The binder covered a surface of a bacterial sensory box-containing diguanylate cyclase made up of an N-terminal segment and helix, the loop following that helix, and the face of a neighboring β-sheet.

Target sequence: MKVEDISSELGFTLFKTAADRAFNAITVTEASPQGGAGPIIYVNEAFTEMTGYTPDEVMGKSPGMLQGPNTEPAVLERLASQISKGEPFHGETINYRKDGTEFIMEWHVIPVTQQGSATHYVAVQHDVTGRI

The starting design was a helical minibinder of 93 residues: GRRRQRLRERLLREYQEYIREKLQEFPGELARILAHVFAPPRTIRRAAAADDLSEEEEDEADEALDEYIRQNLDLVEALRREYRRIRRLLGLQ

A model of the two together, with the target as the first chain:
Amino acid sequence: MKVEDISSELGFTLFKTAADRAFNAITVTEASPQGGAGPIIYVNEAFTEMTGYTPDEVMGKSPGMLQGPNTEPAVLERLASQISKGEPFHGETINYRKDGTEFIMEWHVIPVTQQGSATHYVAVQHDVTGRI
Amino acid sequence: GRRRQRLRERLLREYQEYIREKLQEFPGELARILAHVFAPPRTIRRAAAADDLSEEEEDEADEALDEYIRQNLDLVEALRREYRRIRRLLGLQ
């Protein structure tokens, strides 16, 4: 019997079933050996619609690939601090689509833990640029 | 107007309660992560709470909320069916 969390084969299969069709953009990364988020291992269709990047273009890369000149360093520092403590993160700042246009991304980063250690990070992301 | 805004707020609350109830079926770690997957984004929450909208904006808010709710209700039920199927095949309770 396998552990039923996202790091298990069954847990990830169930998660992917939901994420594939989710309204929100979703990215999953492995945890880095150095701490924090490592390479992207999964993105859903909503992510591609939001960013313009295909899964093939982002697999193995850092989630930071969406950042650019107007991305606020203070927000990124808080993300790093909270993740290093094993805490979830919620914030918003400017990010960049594949075509270079800015958008305001609001997102949560949620650690997936197994036996007290993060194995993956799930990011649930929203484009909040279009108001009303 | 005011009636449409109150209806949207009620529908979103009912959606959130329904999702919370249905996700209880999953193991705690997975349920916690799925709750984020199904959480309404800020744009949907604002559409539901919006009070000072033109008639066109009211229609857009109604459509956005209805589509969001419909898609996610369909998804959570499909996910619950898949979970039950897998548990049965693996002999889990």
């Amino acid at each position: 019997m396998k552990v039923e969390d996202i790091s298990s084969e069954l847990g990830f299969t169930l998660f992917k079933t939901a994420a594939d069709r989710a309204f929100n953009a979703i990215t999953v990364t492995e945890a880095s050996p150095q701490g924090g988020a490592g390479p992207i291992i999964y993105v859903n269709e909503a992510f591609t619609e939001m960013t313009g990047y295909t899964p093939d273009e982002v697999m193995g890369k850092s989630p930071g690939m969406l950042q650019g000149p107007n991305t606020e360093p203070a927000v990124l520092e808080r993300l790093a601090s909270q993740i290093s403590k094993g805490e979830p993160f919620h914030g918003e700042t400017i990010n960049y689509r594949k075509d270079g246009t800015e958008f305001i991304m609001e997102w949560h980063v949620i650690p997936v833990t197994q036996q007290g250690s993060a194995t993956h990070y799930v990011a649930v992301q929203h484009d909040v640029t279009g108001r009303i | 107007g005011r009636r449409r805004q109150r209806l949207r707020e009620r529908l979103l609350r009912e959606y959130q309660e329904y999702i919370r109830e249905k996700l209880q079926e999953f193991p705690g770690e997975l349920a916690r992560i799925l709750a984020h997957v199904f959480a309404p984004p800020r744009t949907i929450r604002r559409a539901a709470a919006a009070d000072d909208l033109s008639e066109e904006e009211e229609d857009e808010a109604d459509e956005a909320l209805d589509e969001y709710i419909r898609q996610n209700l369909d998804l959570v039920e499909a996910l619950r069916r898949e979970y039950r199927r897998i548990r049965r095949l693996l002999g889990l309770q």

The binder's second helix lay between the target's N-terminal helix and sheet, its third helix reached further across the sheet, and its fourth ran along the N-terminal helix and loop. All structures and effects on binding described here came from calculation, and none from experiment. Each candidate was built on and compared with the parent sequence, meaning the best design up to that point, and mutations were carried forward only where stated.

The first candidate, L30M, was a poorer predicted binder than the starting design. Leu30, in the binder's second helix, had rested against target Leu14, and the longer methionine also reached target Glu4 and Gly11. Elsewhere, binder Leu75 picked up target Ala22, but binder Pro27 left target Glu4 and binder Arg42 lost its salt bridge to target Glu106. These losses may have outweighed the added packing.

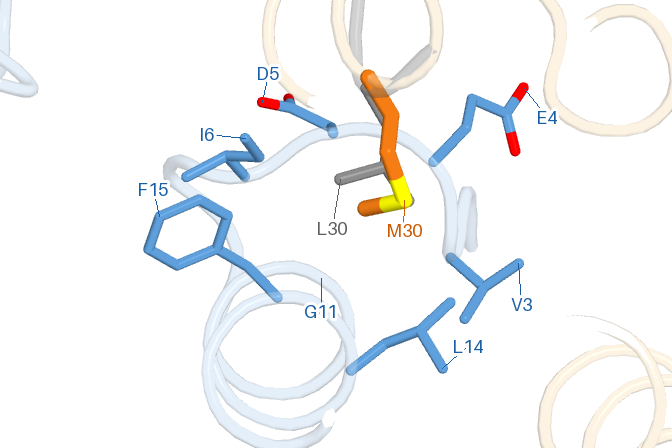
L30M beside target Glu4, Gly11, Leu14 and Phe15, with the old side chain in gray, the new one in orange and target residues in blue. Each close-up shows one of several predicted models, with close polar atoms joined by dashes; the text follows the consensus of the predictions, so the two can differ.

With R32N, predicted binding was essentially unchanged. Arg32, also in the second helix, had hydrogen-bonded to the backbone of target Pro111, whereas the shorter asparagine only grazed target Ile110. A new hydrogen bond from the backbone of binder Val37 to target Asn24 may have compensated, or the original bond may have been worth little.

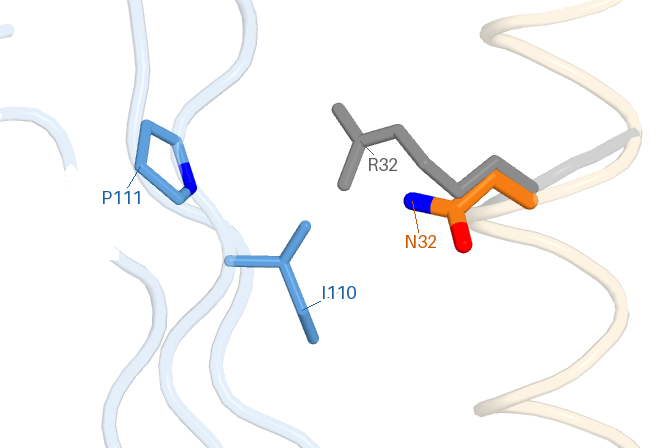
R32N next to target Ile110 and Pro111.

P41Y was strongly disfavored by the calculation. Pro41 sat in the loop between the binder's second and third helices, fitted against target Phe23 and His126. The tyrosine variant could not be placed reliably on the target. Proline is compact and restricts the backbone, so a large aromatic replacement plausibly both crowded the site and loosened the loop.

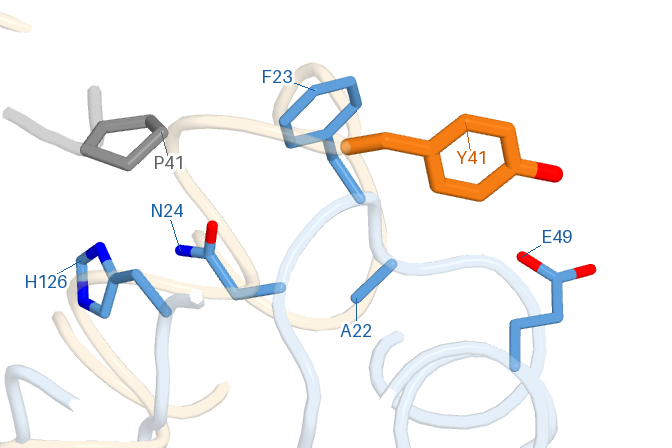
P41Y laid onto the parent's pose, near target Phe23, Asn24 and His126.

L75E, in the fourth helix, was predicted to destabilize the complex. Binder Leu75 had lain against target Ala18 and Arg21. Glutamate formed a salt bridge with that arginine but left the alanine, which binder Val37 and Phe38 now touched. The contacts did not clearly explain the result, although the ion pair may not have repaid the cost of partly burying a charge.

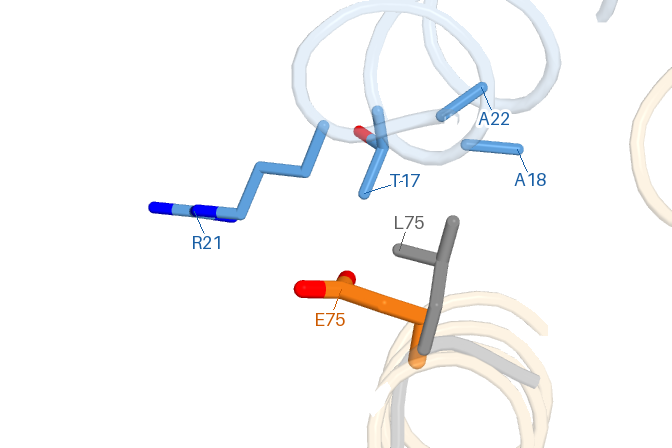
L75E with target Thr17, Ala18, Arg21 and Ala22.

The double mutation E29G/H36V greatly reduced predicted binding. Binder Glu29 had touched target Asp5 and hydrogen-bonded to the backbone of target Thr113. Glycine kept neither contact, and the bond from binder Arg32 to target Pro111 also disappeared. Valine retained the histidine's contacts with target His108 and Ile110 and added Val124. Glycine could also have weakened the second helix, but this candidate did not separate the two mutations.

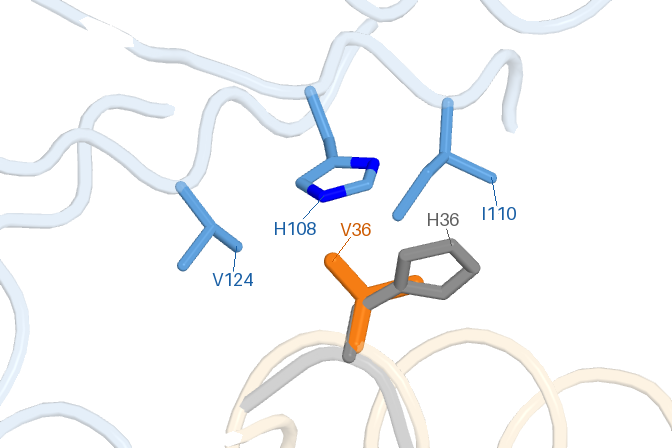
H36V against target His108, Ile110 and Val124.

I33K/L90A was computed to be highly unfavorable. Binder Ile33 had occupied a hydrophobic patch formed by target Ile6, Phe15, Val112 and Val122, while Leu90, near the binder's C-terminus, only brushed target Leu10. No dependable model of the new complex emerged. A charge in that nonpolar patch seemed the likelier cause, though the lysine was not tested alone.

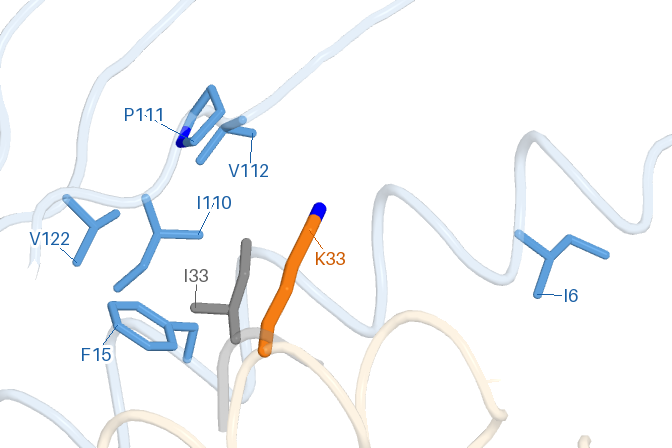
I33K among target Ile6, Phe15, Val112 and Val122.

The calculation disfavored I33H/L79I. Histidine stayed in the same patch, losing target Val122 and touching Asp5, and binder Glu29 and Arg32 lost their hydrogen bonds to the target backbone. In the fourth helix, isoleucine kept the leucine's contacts with target Thr17 and Ala18 but not Leu14. Both polar replacements of binder Ile33 were consistent with a preference for a hydrophobic side chain, although each came with a second mutation.

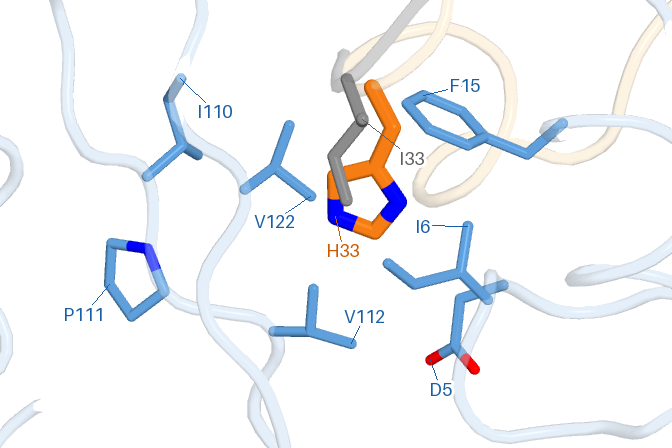
I33H with target Asp5, Ile6, Phe15, Val112 and Val122.

L79A improved predicted binding and became the parent sequence. Binder Leu79 had pressed on target Leu14, Thr17 and Ala18, which alanine scarcely reached. The gains lay elsewhere: binder Phe26 met target Leu14, and the backbones of binder Leu30 and Val37 hydrogen-bonded to target Glu4 and Asn24, respectively. A small, helix-favoring residue may have let the binder settle against the target helix in a way that leucine and isoleucine did not.

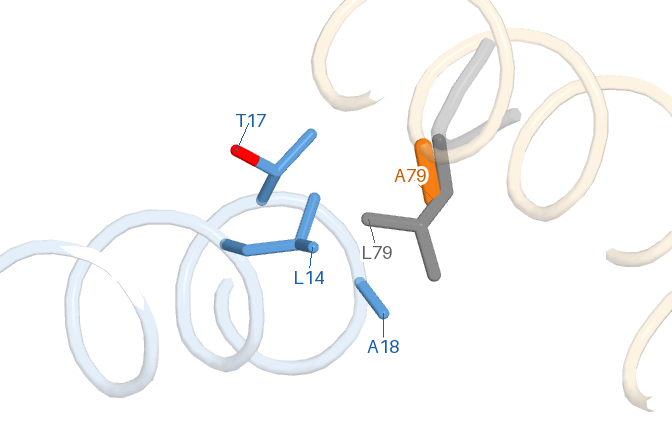
L79A facing target Leu14, Thr17 and Ala18.

H36V, made alone on the new parent, was computed to be unfavorable. Here binder His36 touched only Ile110 on the target's sheet, whereas valine also reached His108 and Val124, so the contacts did not account for the decline. One possibility was that valine, being β-branched, suited the second helix poorly.

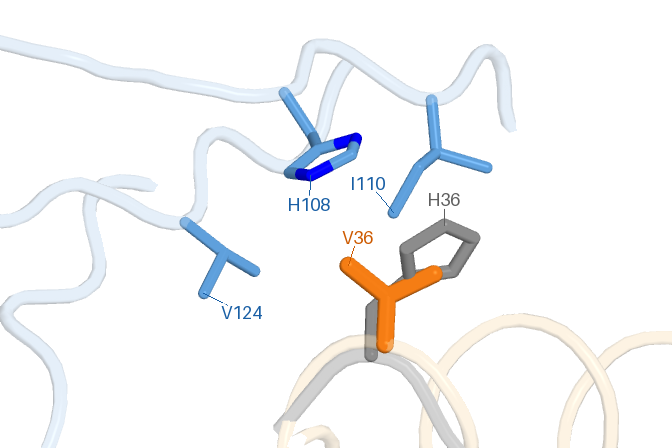
H36V over target His108, Ile110 and Val124.

Predicted binding was reduced for V37I/Y83F. In the second helix, isoleucine preserved the valine's contacts with target Ile26 and Asn24 and added Phe15. In the fourth, phenylalanine lay against target Val3 and Leu14 just as tyrosine had. The backbone hydrogen bond between binder Leu30 and target Glu4 was lost, suggesting a shift in fit that could not be assigned to either mutation.

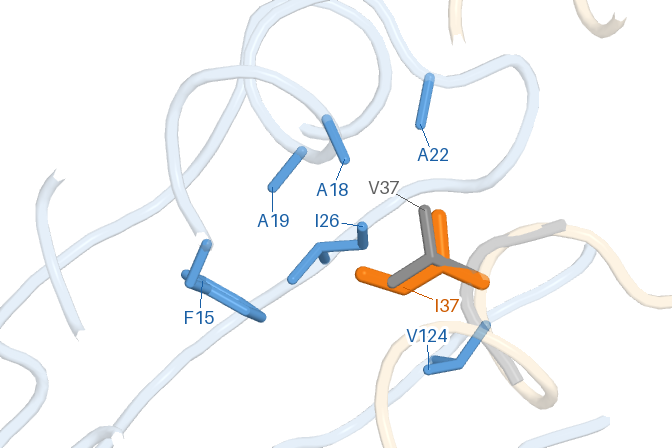
V37I surrounded by target Phe15, Ala18, Ala19 and Ile26.

L34R/E82I was a much poorer predicted binder, and its position on the target was uncertain. Leu34 of the binder's second helix had sat just within reach of target Phe15 and Ala18, while Glu82 of the fourth lay against target Leu14 and Thr17. Arginine may have been too large and polar for its surroundings, but replacing the glutamate could also have contributed.

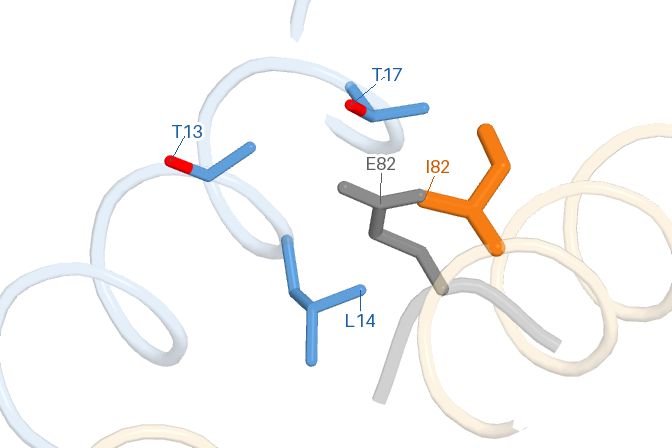
E82I alongside target Thr13, Leu14 and Thr17.

H36I/A78Y was predicted to destabilize the complex substantially. Like valine, isoleucine at binder position 36 extended the contact from target Ile110 to His108 and Val124. Tyrosine in the fourth helix leaned on target Thr17, which alanine had hardly touched, and target Leu14 exchanged binder Glu82 for Ile86 as a neighbor. These changes did not explain so large a decline, though β-branching and added bulk against the target helix were both possible costs.

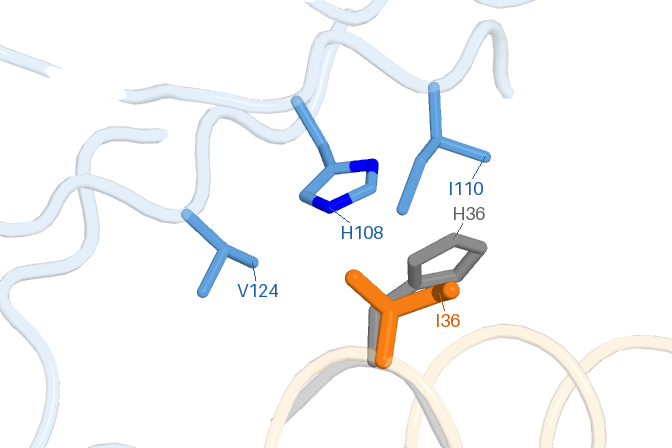
H36I near target His108, Ile110 and Val124.

The fourth-helix pair L75F/I86L was disfavored by the calculation. In this parent, binder Leu75 contacted target Arg21 and Ala22, and phenylalanine kept only the arginine. Binder residue 86 switched from target Leu10 to Leu14. The second helix gained some packing, but apparently too little to offset a poorer fit at one or both mutated sites.

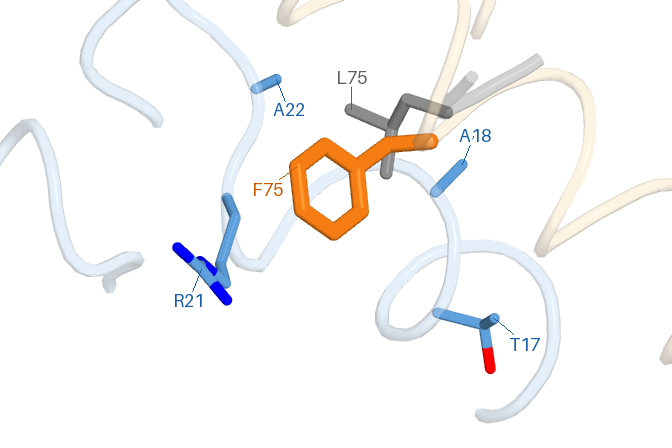
L75F beside target Thr17, Ala18, Arg21 and Ala22.

Y68F/Q71R was computed to be favorable, and both fourth-helix mutations joined L79A in the parent sequence. Phenylalanine maintained the tyrosine's contact with target Phe23. Binder Gln71 had made no consistent contact, whereas the longer arginine stretched along target Arg21, Ala22 and Phe23. Binder Asn72 also gained a hydrogen bond to the backbone of target Phe23. Fuller coverage of this loop was a reasonable explanation, although neither mutation was isolated.

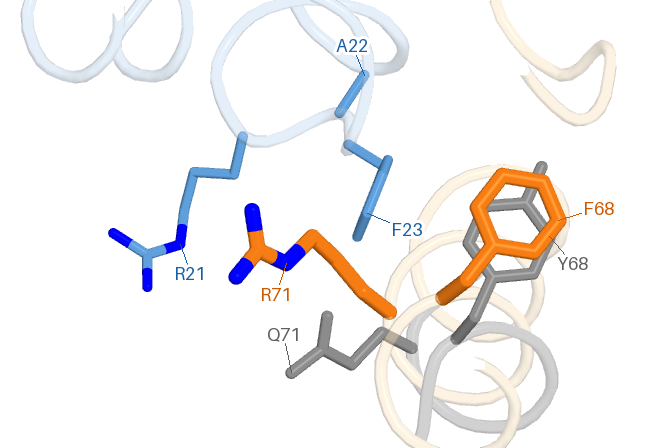
Y68F and Q71R at target Arg21, Ala22 and Phe23.

R32D/A61M left predicted binding about the same. Aspartate gave up the arginine's hydrogen bond to target Pro111, while methionine in the fourth helix reached target Arg131 and Ile132, where alanine had only skimmed the latter. Gains and losses may have canceled, but together with R32N the result suggested that binder Arg32 was dispensable.

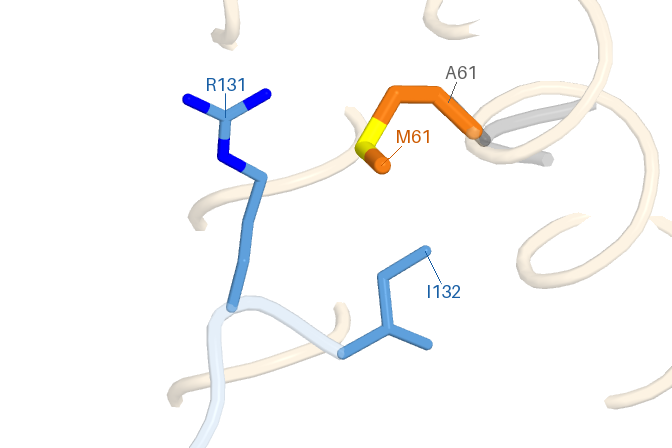
A61M next to target Arg131 and Ile132.

L30M/L75D was predicted to stabilize the complex, and both mutations were carried forward. Methionine lost the leucine's backbone hydrogen bond to target Glu4 but spread over Glu4, Gly11, Leu14 and Phe15. Where binder Leu75 had offered only packing, aspartate hydrogen-bonded to the backbone of target Asp20, Arg21 and Ala22. Binder Leu34 also closed on target Phe15 and Ala18, and binder Glu57 formed a salt bridge with target Arg131.

Aspartate's short reach may have suited the end of the target helix better than glutamate's. L30M alone had been unfavorable, which pointed toward the aspartate, but that result came from a different parent and the two mutations may have cooperated.

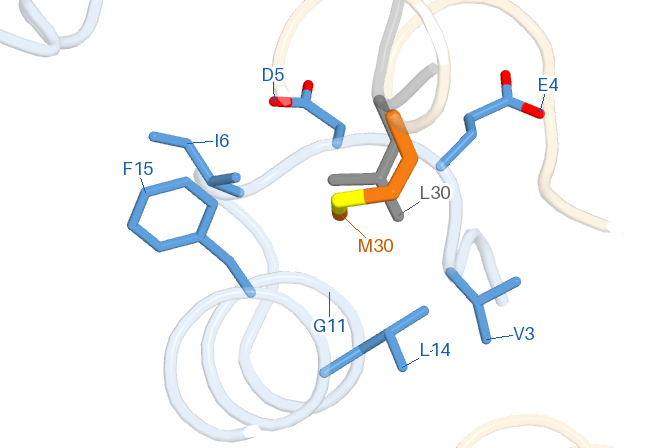
L30M among target Glu4, Gly11, Leu14 and Phe15.

D74A was computed to be roughly neutral and was not retained. Neither aspartate nor alanine at this fourth-helix position made a lasting contact with the target, in keeping with the lack of effect.

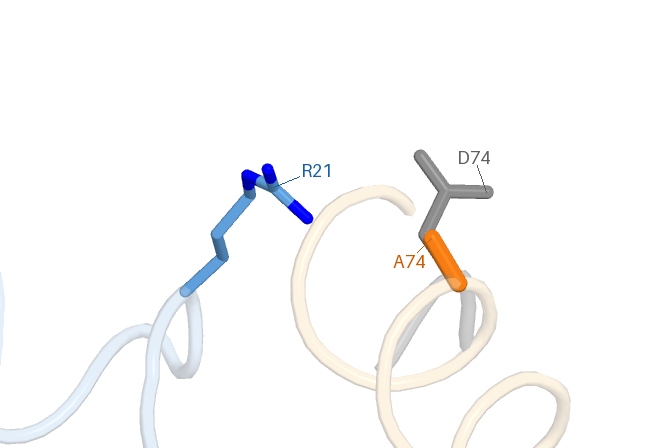
D74A with target Arg21.

Predicted binding fell sharply with R42E/E57D. Arg42, in the binder's third helix, had formed salt bridges with target Glu92 and Glu106 and rested on Val128, while Glu57 in the fourth paired with target Arg131. The variant yielded no trustworthy bound arrangement. Reversing a charge beside two glutamates probably introduced repulsion, and shortening binder Glu57 may have strained its ion pair as well.

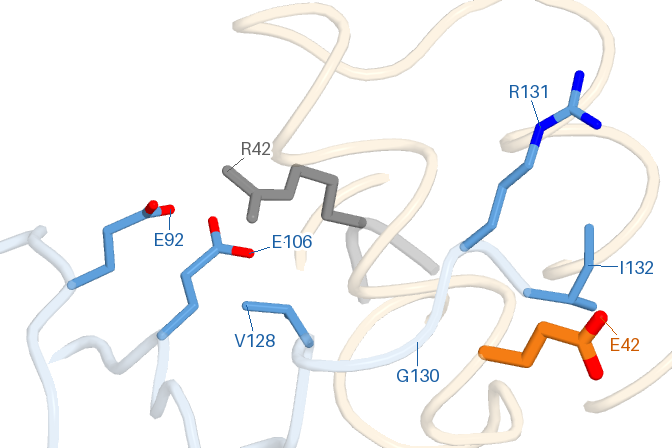
R42E laid onto the parent's pose, near target Glu92, Glu106, Val128 and Arg131.

L34V/E67F was a poorer predicted binder than the parent sequence. The shorter valine kept the leucine's contact with target Ala18 but lost Phe15, and phenylalanine in the fourth helix touched target Phe23 as glutamate had. Binder Ile33 also lost target Val122, and binder Asp75 its hydrogen bond to target Asp20. Looser packing along the second helix was a plausible cause, with each mutation's share unresolved.

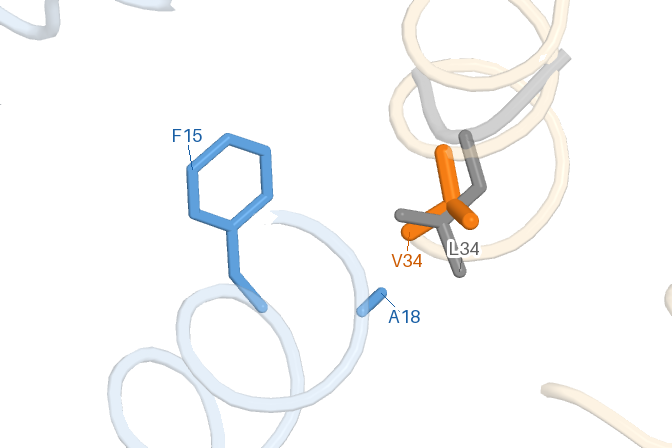
L34V facing target Phe15 and Ala18.

The best design overall was L30M/Y68F/Q71R/L75D/L79A, a far better predicted binder than the starting design, with a confidently modelled interface.

Final sequence: GRRRQRLRERLLREYQEYIREKLQEFPGEMARILAHVFAPPRTIRRAAAADDLSEEEEDEADEALDEFIRRNLDDVEAARREYRRIRRLLGLQ

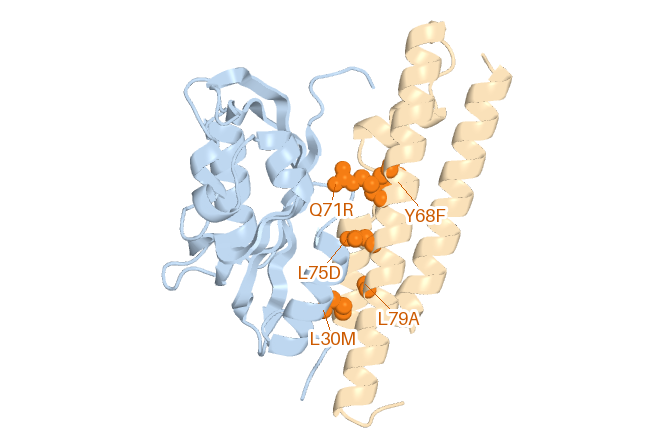
The whole final complex, with the target in pale blue, the binder in pale orange and side chains that differ from the start as orange spheres.

Taken together, the predictions favored a binder that covered the target's nonpolar surface around Phe15, Ala18, Ile26, Val112 and Val122 with aliphatic side chains, here binder Ile33, Leu34 and Val37, and that faced the target helix with a small residue at position 79. At the target loop around Phe23, they favored binder Pro41, an aromatic ring at 68, and polar side chains able to bond to the target backbone, namely Arg71 and Asp75. Binder Met30 was favored only in the candidate that also carried Asp75. The preferred charges were complementary, with binder Arg42 facing target Glu92 and Glu106 and binder Glu57 facing target Arg131, while binder positions 32 and 74 tolerated the changes tried.

The calculation disfavored candidates with polar or charged residues at binder positions 33 and 34, β-branched residues in place of His36, large rings at 41, 75 or 78, or an acid at 42, although much of that evidence came from paired mutations. Additional contacts often accompanied poorer predicted binding, so a side chain's size and chemistry appeared to matter more than how much of the target it touched.